Shaping a minibinder for a YdeI-family protein

A tryptophan, flanked by a methionine and a phenylalanine, sits on a strand at the very start of the target, a bacteriocin-protection protein of the YdeI/OmpD-associated family. Elsewhere, the site mixes tyrosines with many lysines and arginines.

Target sequence: MWFAAGVTQDLEIVAFESAEAFEAWLGENHAVSPGIWLKLRKKGPGIVALDYVQALEVALCFGWIDGQKGKFDDQWWLQRFTPRTPRSKWSKVNRDRAAALIEQGRMRPPGQAEVDRAKADGRWEAAYDGVKTATVPDDLAAALSANPGAAKFFETLDRQNRYAILYRIQDAKKAETRARRIEKYVAMLAKGEKLHP

The starting minibinder has 88 residues: MENFKFDESALKDPYNRKKIEKVLALIREIEESGEDDDDALETIDALKVDIAFRLLGPGADDDSEEKLMHFMANSDFEELKAFLKQWL

In silico complex, binder last:
Amino acid sequence: MWFAAGVTQDLEIVAFESAEAFEAWLGENHAVSPGIWLKLRKKGPGIVALDYVQALEVALCFGWIDGQKGKFDDQWWLQRFTPRTPRSKWSKVNRDRAAALIEQGRMRPPGQAEVDRAKADGRWEAAYDGVKTATVPDDLAAALSANPGAAKFFETLDRQNRYAILYRIQDAKKAETRARRIEKYVAMLAKGEKLHP
Amino acid sequence: MENFKFDESALKDPYNRKKIEKVLALIREIEESGEDDDDALETIDALKVDIAFRLLGPGADDDSEEKLMHFMANSDFEELKAFLKQWL
């Protein structure tokens, strides 16, 4: 279980027979509901039911996002879904999903409003990479090239320390914040220091 | 879906506890002011990554890391507070 007991009881637990049923519910409730624990069927032979990817796509269309997972029983598990807030982040995966939904004509007005807000405040451009896909951006690469000692130490970092730096740089919404972080981390690396000793 | 096993020794680590306390303090400041502070929000986000990796420990697989990162990135403040407080 991701959370201790008690957290799963703060929101309504709901099941839907299909993606269409969930979509209909969100159409009526997306603006007034604080969120739900969505009951999803555990995988098994012959089971046809609303699945996580279908639920996430429907939720994105209404400006909702998934959160923590929870246990229910041997046949069901729980996925928390809540309205996005001005602080909700965008993964590159979910940014790509939302862009595809828009292109397909499936995005609904509340989902579009959340995309537009993210574009306006820099969260869309700052969408984060997953651990497996994070790469060194061009500006960090240039700064490392200008400091061979920092570049050498950077190449010794374990996965955790490498991702911590890349994530913090990507997460900067303003160009000046991004540049300041690059300078800070290159200086740290030049001293042979890392975020997680 | 699988549960993650957390490294319970991380709960006793003063380093991780300090980061958790800092996140909770920053959330309180934002909630009390009623205004979003971009620097505070970015600090919270950076510390969430640090906390998540520490809680999983060195033996976590890639799937566990991705799922915890997803939760930490998408949790609202009430979810985040509830999660972090259980580990203090």

All structures and binding effects here are computed, not measured. Each mutant is built on the best design so far and compared with it.

What does E2→Q/A73→S do, removing a charge from the binder's opening loop and adding a hydroxyl to helix 4?

Result: Predicted affinity holds level, and neither mutation is kept. Neither this mutant nor the start can be placed reliably on the target, so there are no contacts to compare.

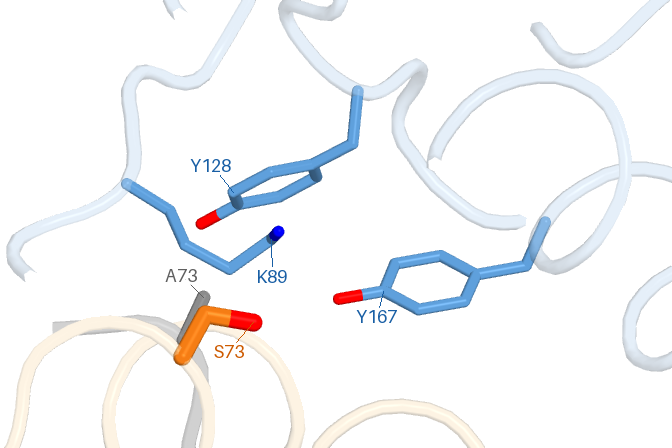
Binder mutation A73→S beside target K89, Y128 and Y167, with the old side chain gray, the new one orange and target residues blue. In every panel, a dashed line is a polar contact in that particular model; the text follows the consensus of the predictions, so the two can differ.

How does M69→N, also in helix 4, fare?

Result: The mutant is less likely to bind, by the model, so methionine stays. A long hydrophobic side chain becomes short and polar, but without a dependable pose the cause is uncertain.

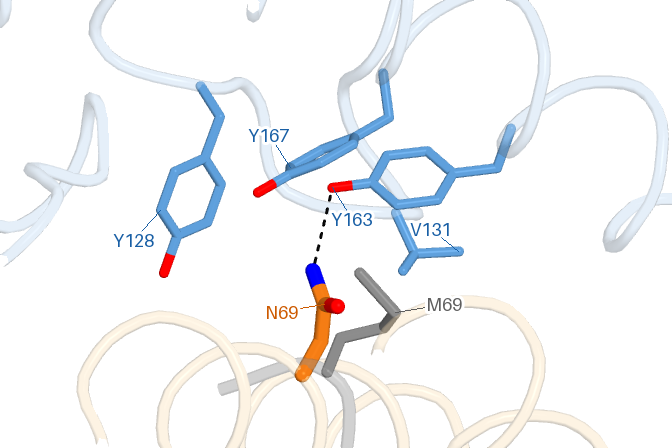
Binder mutation M69→N with target Y128, V131, Y163 and Y167.

What about L68→K/F83→L, in helices 4 and 5?

Result: Predicted affinity falls, and the pair is dropped. Adding a charge and removing a ring might disturb hydrophobic packing, though the pose is unresolved and neither mutation can be singled out.

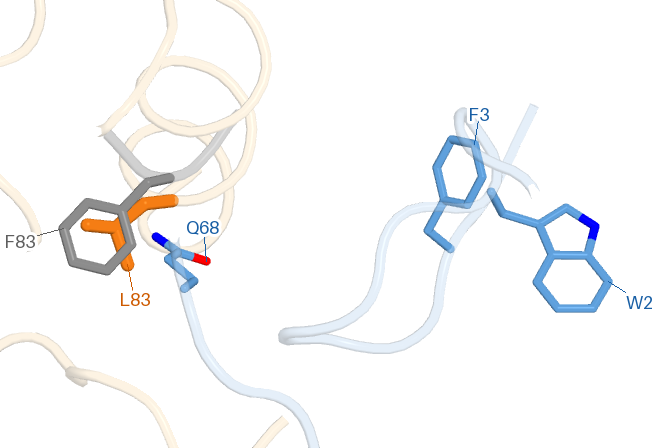
Binder mutation F83→L with target W2, F3 and Q68.

What happens with E42→W/V49→I, both in helix 3?

Result: The combination is predicted to be harmful and is set aside. Both side chains grow and a negative charge disappears, but no trustworthy contacts show which change matters.

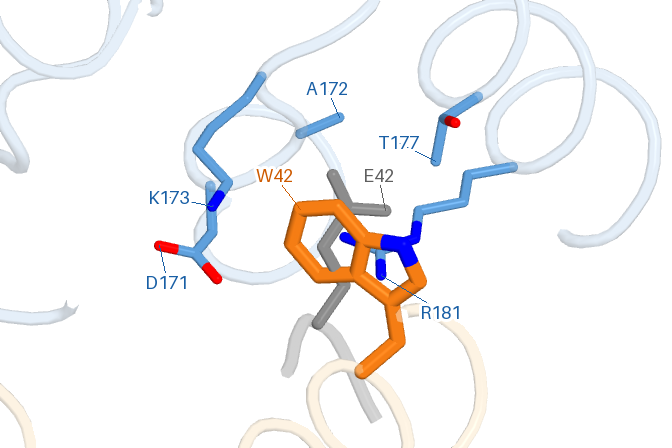
Binder mutation E42→W with target D171, K173 and R181.

Does F6→I, in the binder's first strand, make a difference?

Result: Predicted affinity is about the same, and phenylalanine remains. Trading a ring for a branched hydrophobic side chain leaves the binder's placement unsettled.

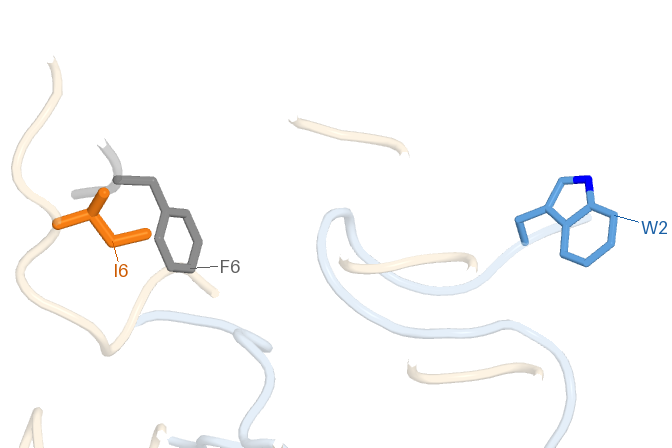
Binder mutation F6→I with target W2.

How does the opening loop take N3→F?

Result: The mutation is predicted to be harmless but no help, and is not kept. Where the asparagine had no reliable contacts, the ring rests against target K69 and G70. A new contact need not mean a better design.

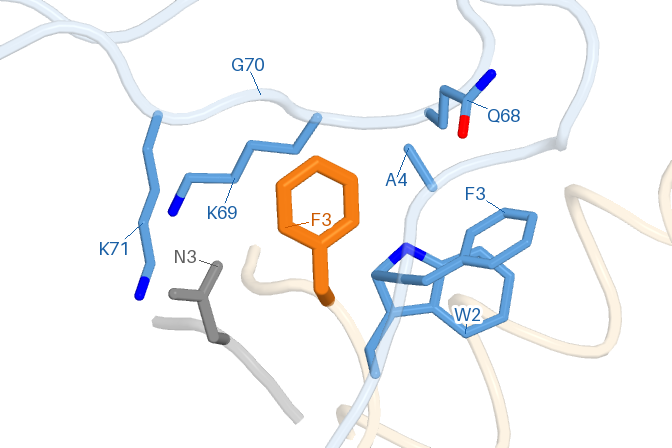
Binder mutation N3→F with target W2, F3, K69 and G70.

And N3→Y at the same position?

Result: Again, predicted affinity hardly moves. The tyrosine only grazes target W2 and F3. Neither ring offers an advantage over asparagine, and the start is still the best design so far.

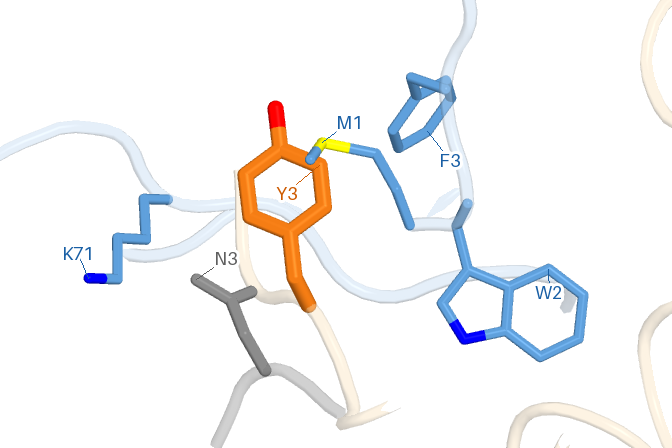
Binder mutation N3→Y with target M1, W2, F3 and K71.

What follows from E65→R, a charge reversal in helix 4?

Result: The modelled interface improves, making this the best design so far. The binder now has a defined pose, with its arginine against target V131. That arginine also lies near target R159, a like charge, so simple attraction does not explain the gain. Packing by its long hydrocarbon stem may contribute.

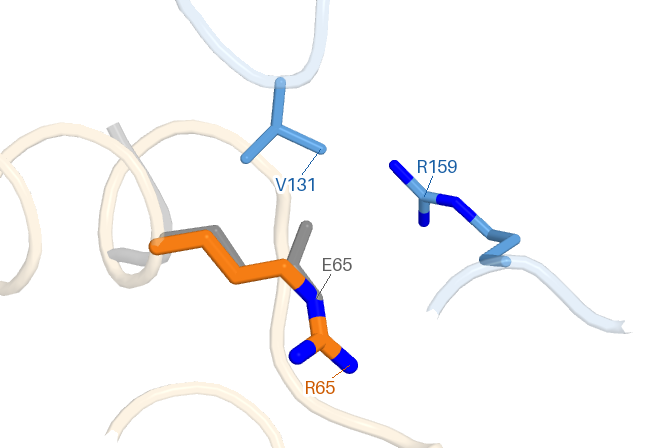
Binder mutation E65→R with target V131 and R159.

What does M1→N do at the tip of the binder's opening loop?

Result: Binding is about as likely as before, by the model, and methionine is retained. It only brushes target T8 and K69, whereas asparagine lies against target W77. Meanwhile, binder K19 loses a hydrogen bond to target H196, and binder F53 leaves target R159. These changes may offset each other.

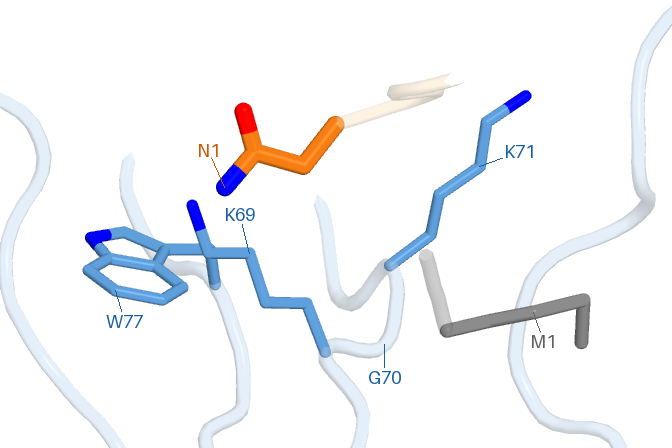
Binder mutation M1→N, with the old binder laid onto the new pose, beside target K69, G70, K71 and W77.

How does A73→F in helix 4 compare?

Result: Predicted affinity rises sharply, and the mutation is carried forward with E65→R. Alanine reaches only target Y128, while phenylalanine contacts target K89, Y128 and Y167. Two tyrosine rings and a lysine's hydrocarbon stem make suitable surroundings for an aromatic side chain. Serine brought no gain here in the earlier double mutant, which fits a need for hydrophobic bulk.

The surroundings shift too. Binder D62 and E66 take over from R65 against target V131, and binder E42 replaces D45 as the like charge near target D171.

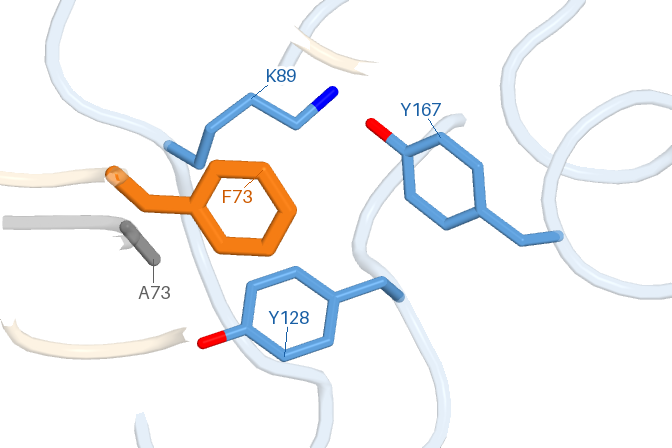
Binder mutation A73→F with target K89, Y128 and Y167.

What is the effect of F4→V in the first strand?

Result: No real change in affinity is expected, and the mutation is left out. Phenylalanine skims target M1, W2, F3 and A5, while valine makes no lasting contact. Binder M1 also leaves target A4, and target M1 loses both its backbone hydrogen bond with binder F6 and its packing with binder L11. This edge of the interface seems to tolerate some loosening.

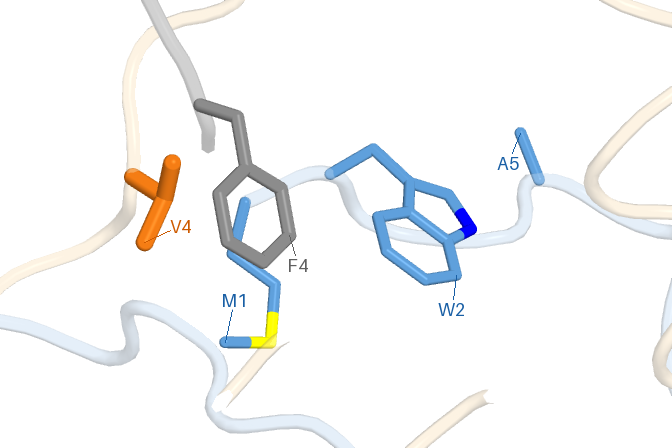
Binder mutation F4→V with target M1, W2 and A5.

Where does A46→E/M69→V, spanning helices 3 and 4, lead?

Result: The pair is expected to reduce affinity and is discarded. Glutamate keeps alanine's contact with target R168 and adds a salt bridge to it, but valine loses methionine's packing against target Y128 and Y163. Binder R65 settles against target V131 and R159, while binder M1, L11 and E66 lose contacts.

Both mutants that shorten binder M69 fare worse, suggesting that its reach toward the tyrosines matters. Still, a cost from A46→E cannot be excluded.

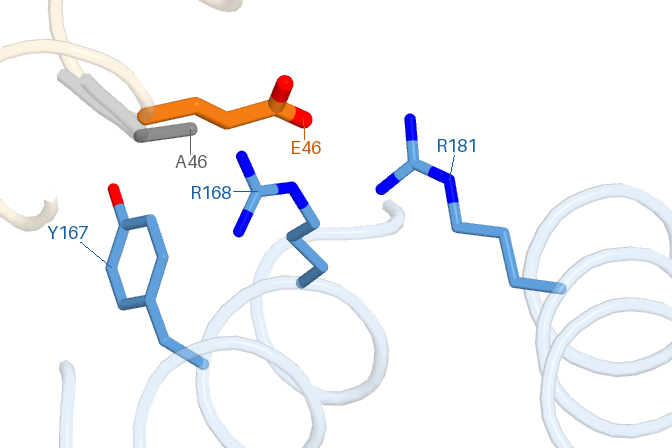
Binder mutation A46→E with target Y167, R168 and R181.

What comes of Y15→I/N74→H, in helices 2 and 4?

Result: The modelled interface deteriorates, so neither is adopted. The binder's tyrosine hydrogen-bonds to the backbone of target L195 and leans on target P197, whereas isoleucine, shorter and lacking a hydroxyl, finds no stable partner. Histidine exchanges asparagine's packing against target I65 for glancing contacts with target I65, D66, K89 and Y128.

Binder M1, K5 and F6 also lose their contacts with target A4, W2 and M1, respectively. Either mutation, or both, could be responsible.

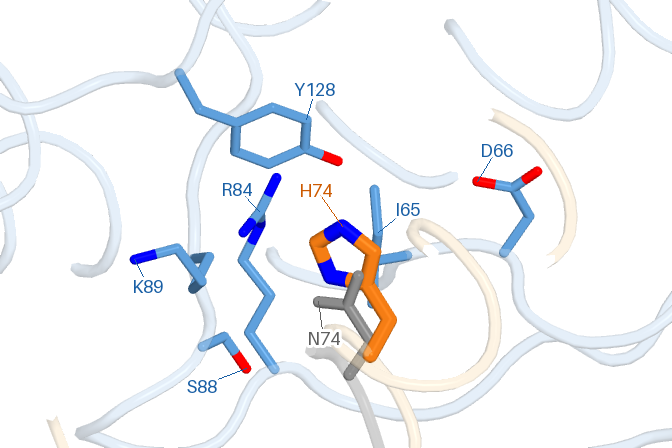
Binder mutation N74→H with target I65, D66, K89 and Y128.

How does helix 3 respond to R54→L?

Result: Predicted affinity is essentially unchanged, and arginine stays. It contacts target Q160 and hydrogen-bonds to the backbone of target P197, and leucine does neither. The contacts do not explain why this costs so little. Binder M1, K5 and F6 lose the same contacts as in the previous mutant, so those losses alone probably do not account for that mutant's decline.

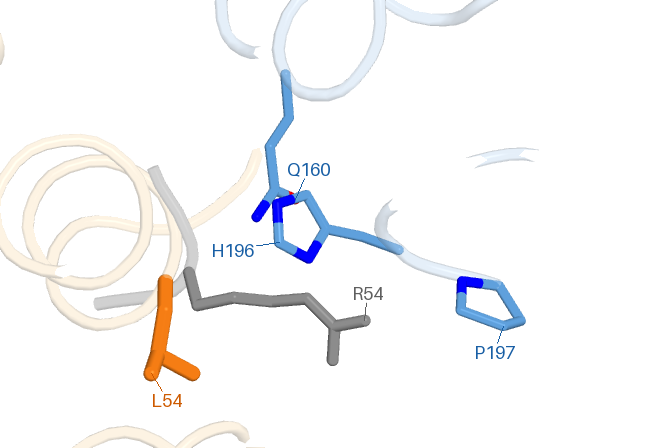
Binder mutation R54→L with target Q160, H196 and P197.

What does D45→N/W87→A do in helices 3 and 5?

Result: The pair is predicted to be helpful and is carried forward. Both positions keep their partners, with asparagine against target K89 and alanine against target F3. Binder E2 and Q86 gain hydrogen bonds to the backbones of target K69 and A4, respectively, and binder F83 now meets target A4. Binder M1 leaves target A4, and binder A46 leaves target R168.

A smaller residue at position 87 may let helix 5 settle closer, and the neutral amide may suit a place near other binder acids. Neither mutation is tested alone, so the credit belongs to the pair.

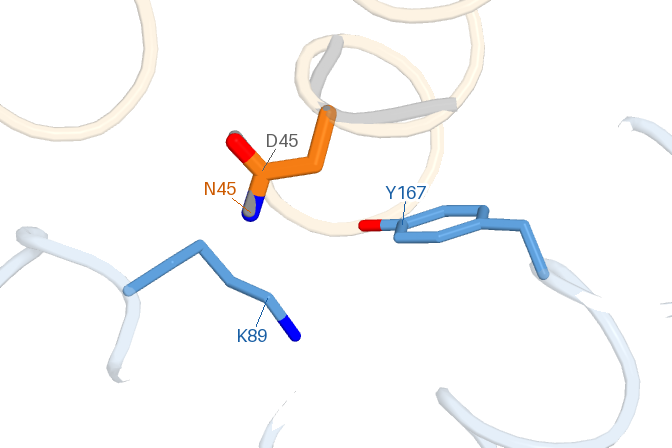
Binder mutation D45→N with target K89 and Y167.

The best design overall is D45→N/E65→R/A73→F/W87→A. By the model, it is far more likely to bind than the start, and its interface is predicted with confidence.

Final sequence: MENFKFDESALKDPYNRKKIEKVLALIREIEESGEDDDDALETINALKVDIAFRLLGPGADDDSREKLMHFMFNSDFEELKAFLKQAL

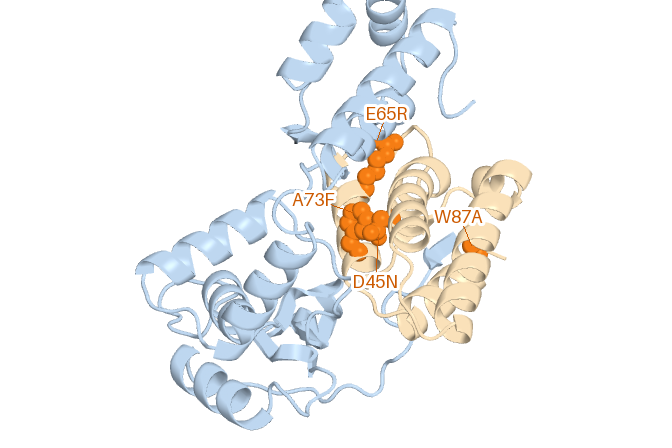
The final complex, with the target pale blue, the binder pale orange and the side chains that differ from the start as orange spheres.

What does this target want from a binder? The predictions most clearly favor hydrophobic reach from helix 4: an aromatic ring at binder position 73 against target K89, Y128 and Y167, and a long methionine at 69 against target Y128 and Y163. Binder V49 and F53 extend this packing. At the target's first strand, binder F4 and F6 make backbone hydrogen bonds, while binder L11, F83 and A87 gather around target F3.

Around these patches, binder acids meet target bases in the model: D36 with R87, E42 with R181, D50 with R168, D62 with R159, D63 with K132 and E79 with R80. Charge matching is only a partial guide, since arginine is preferred to glutamate at binder position 65 despite the nearby target R159.

The predictions also favor a neutral amide at binder position 45 together with a small residue at 87, and keeping binder Y15 and N74 as a pair. They argue against shortening binder M69 and against the combinations L68→K/F83→L and E42→W/V49→I, while the substitutions tried near the binder's N-terminus and at position 54 make little difference.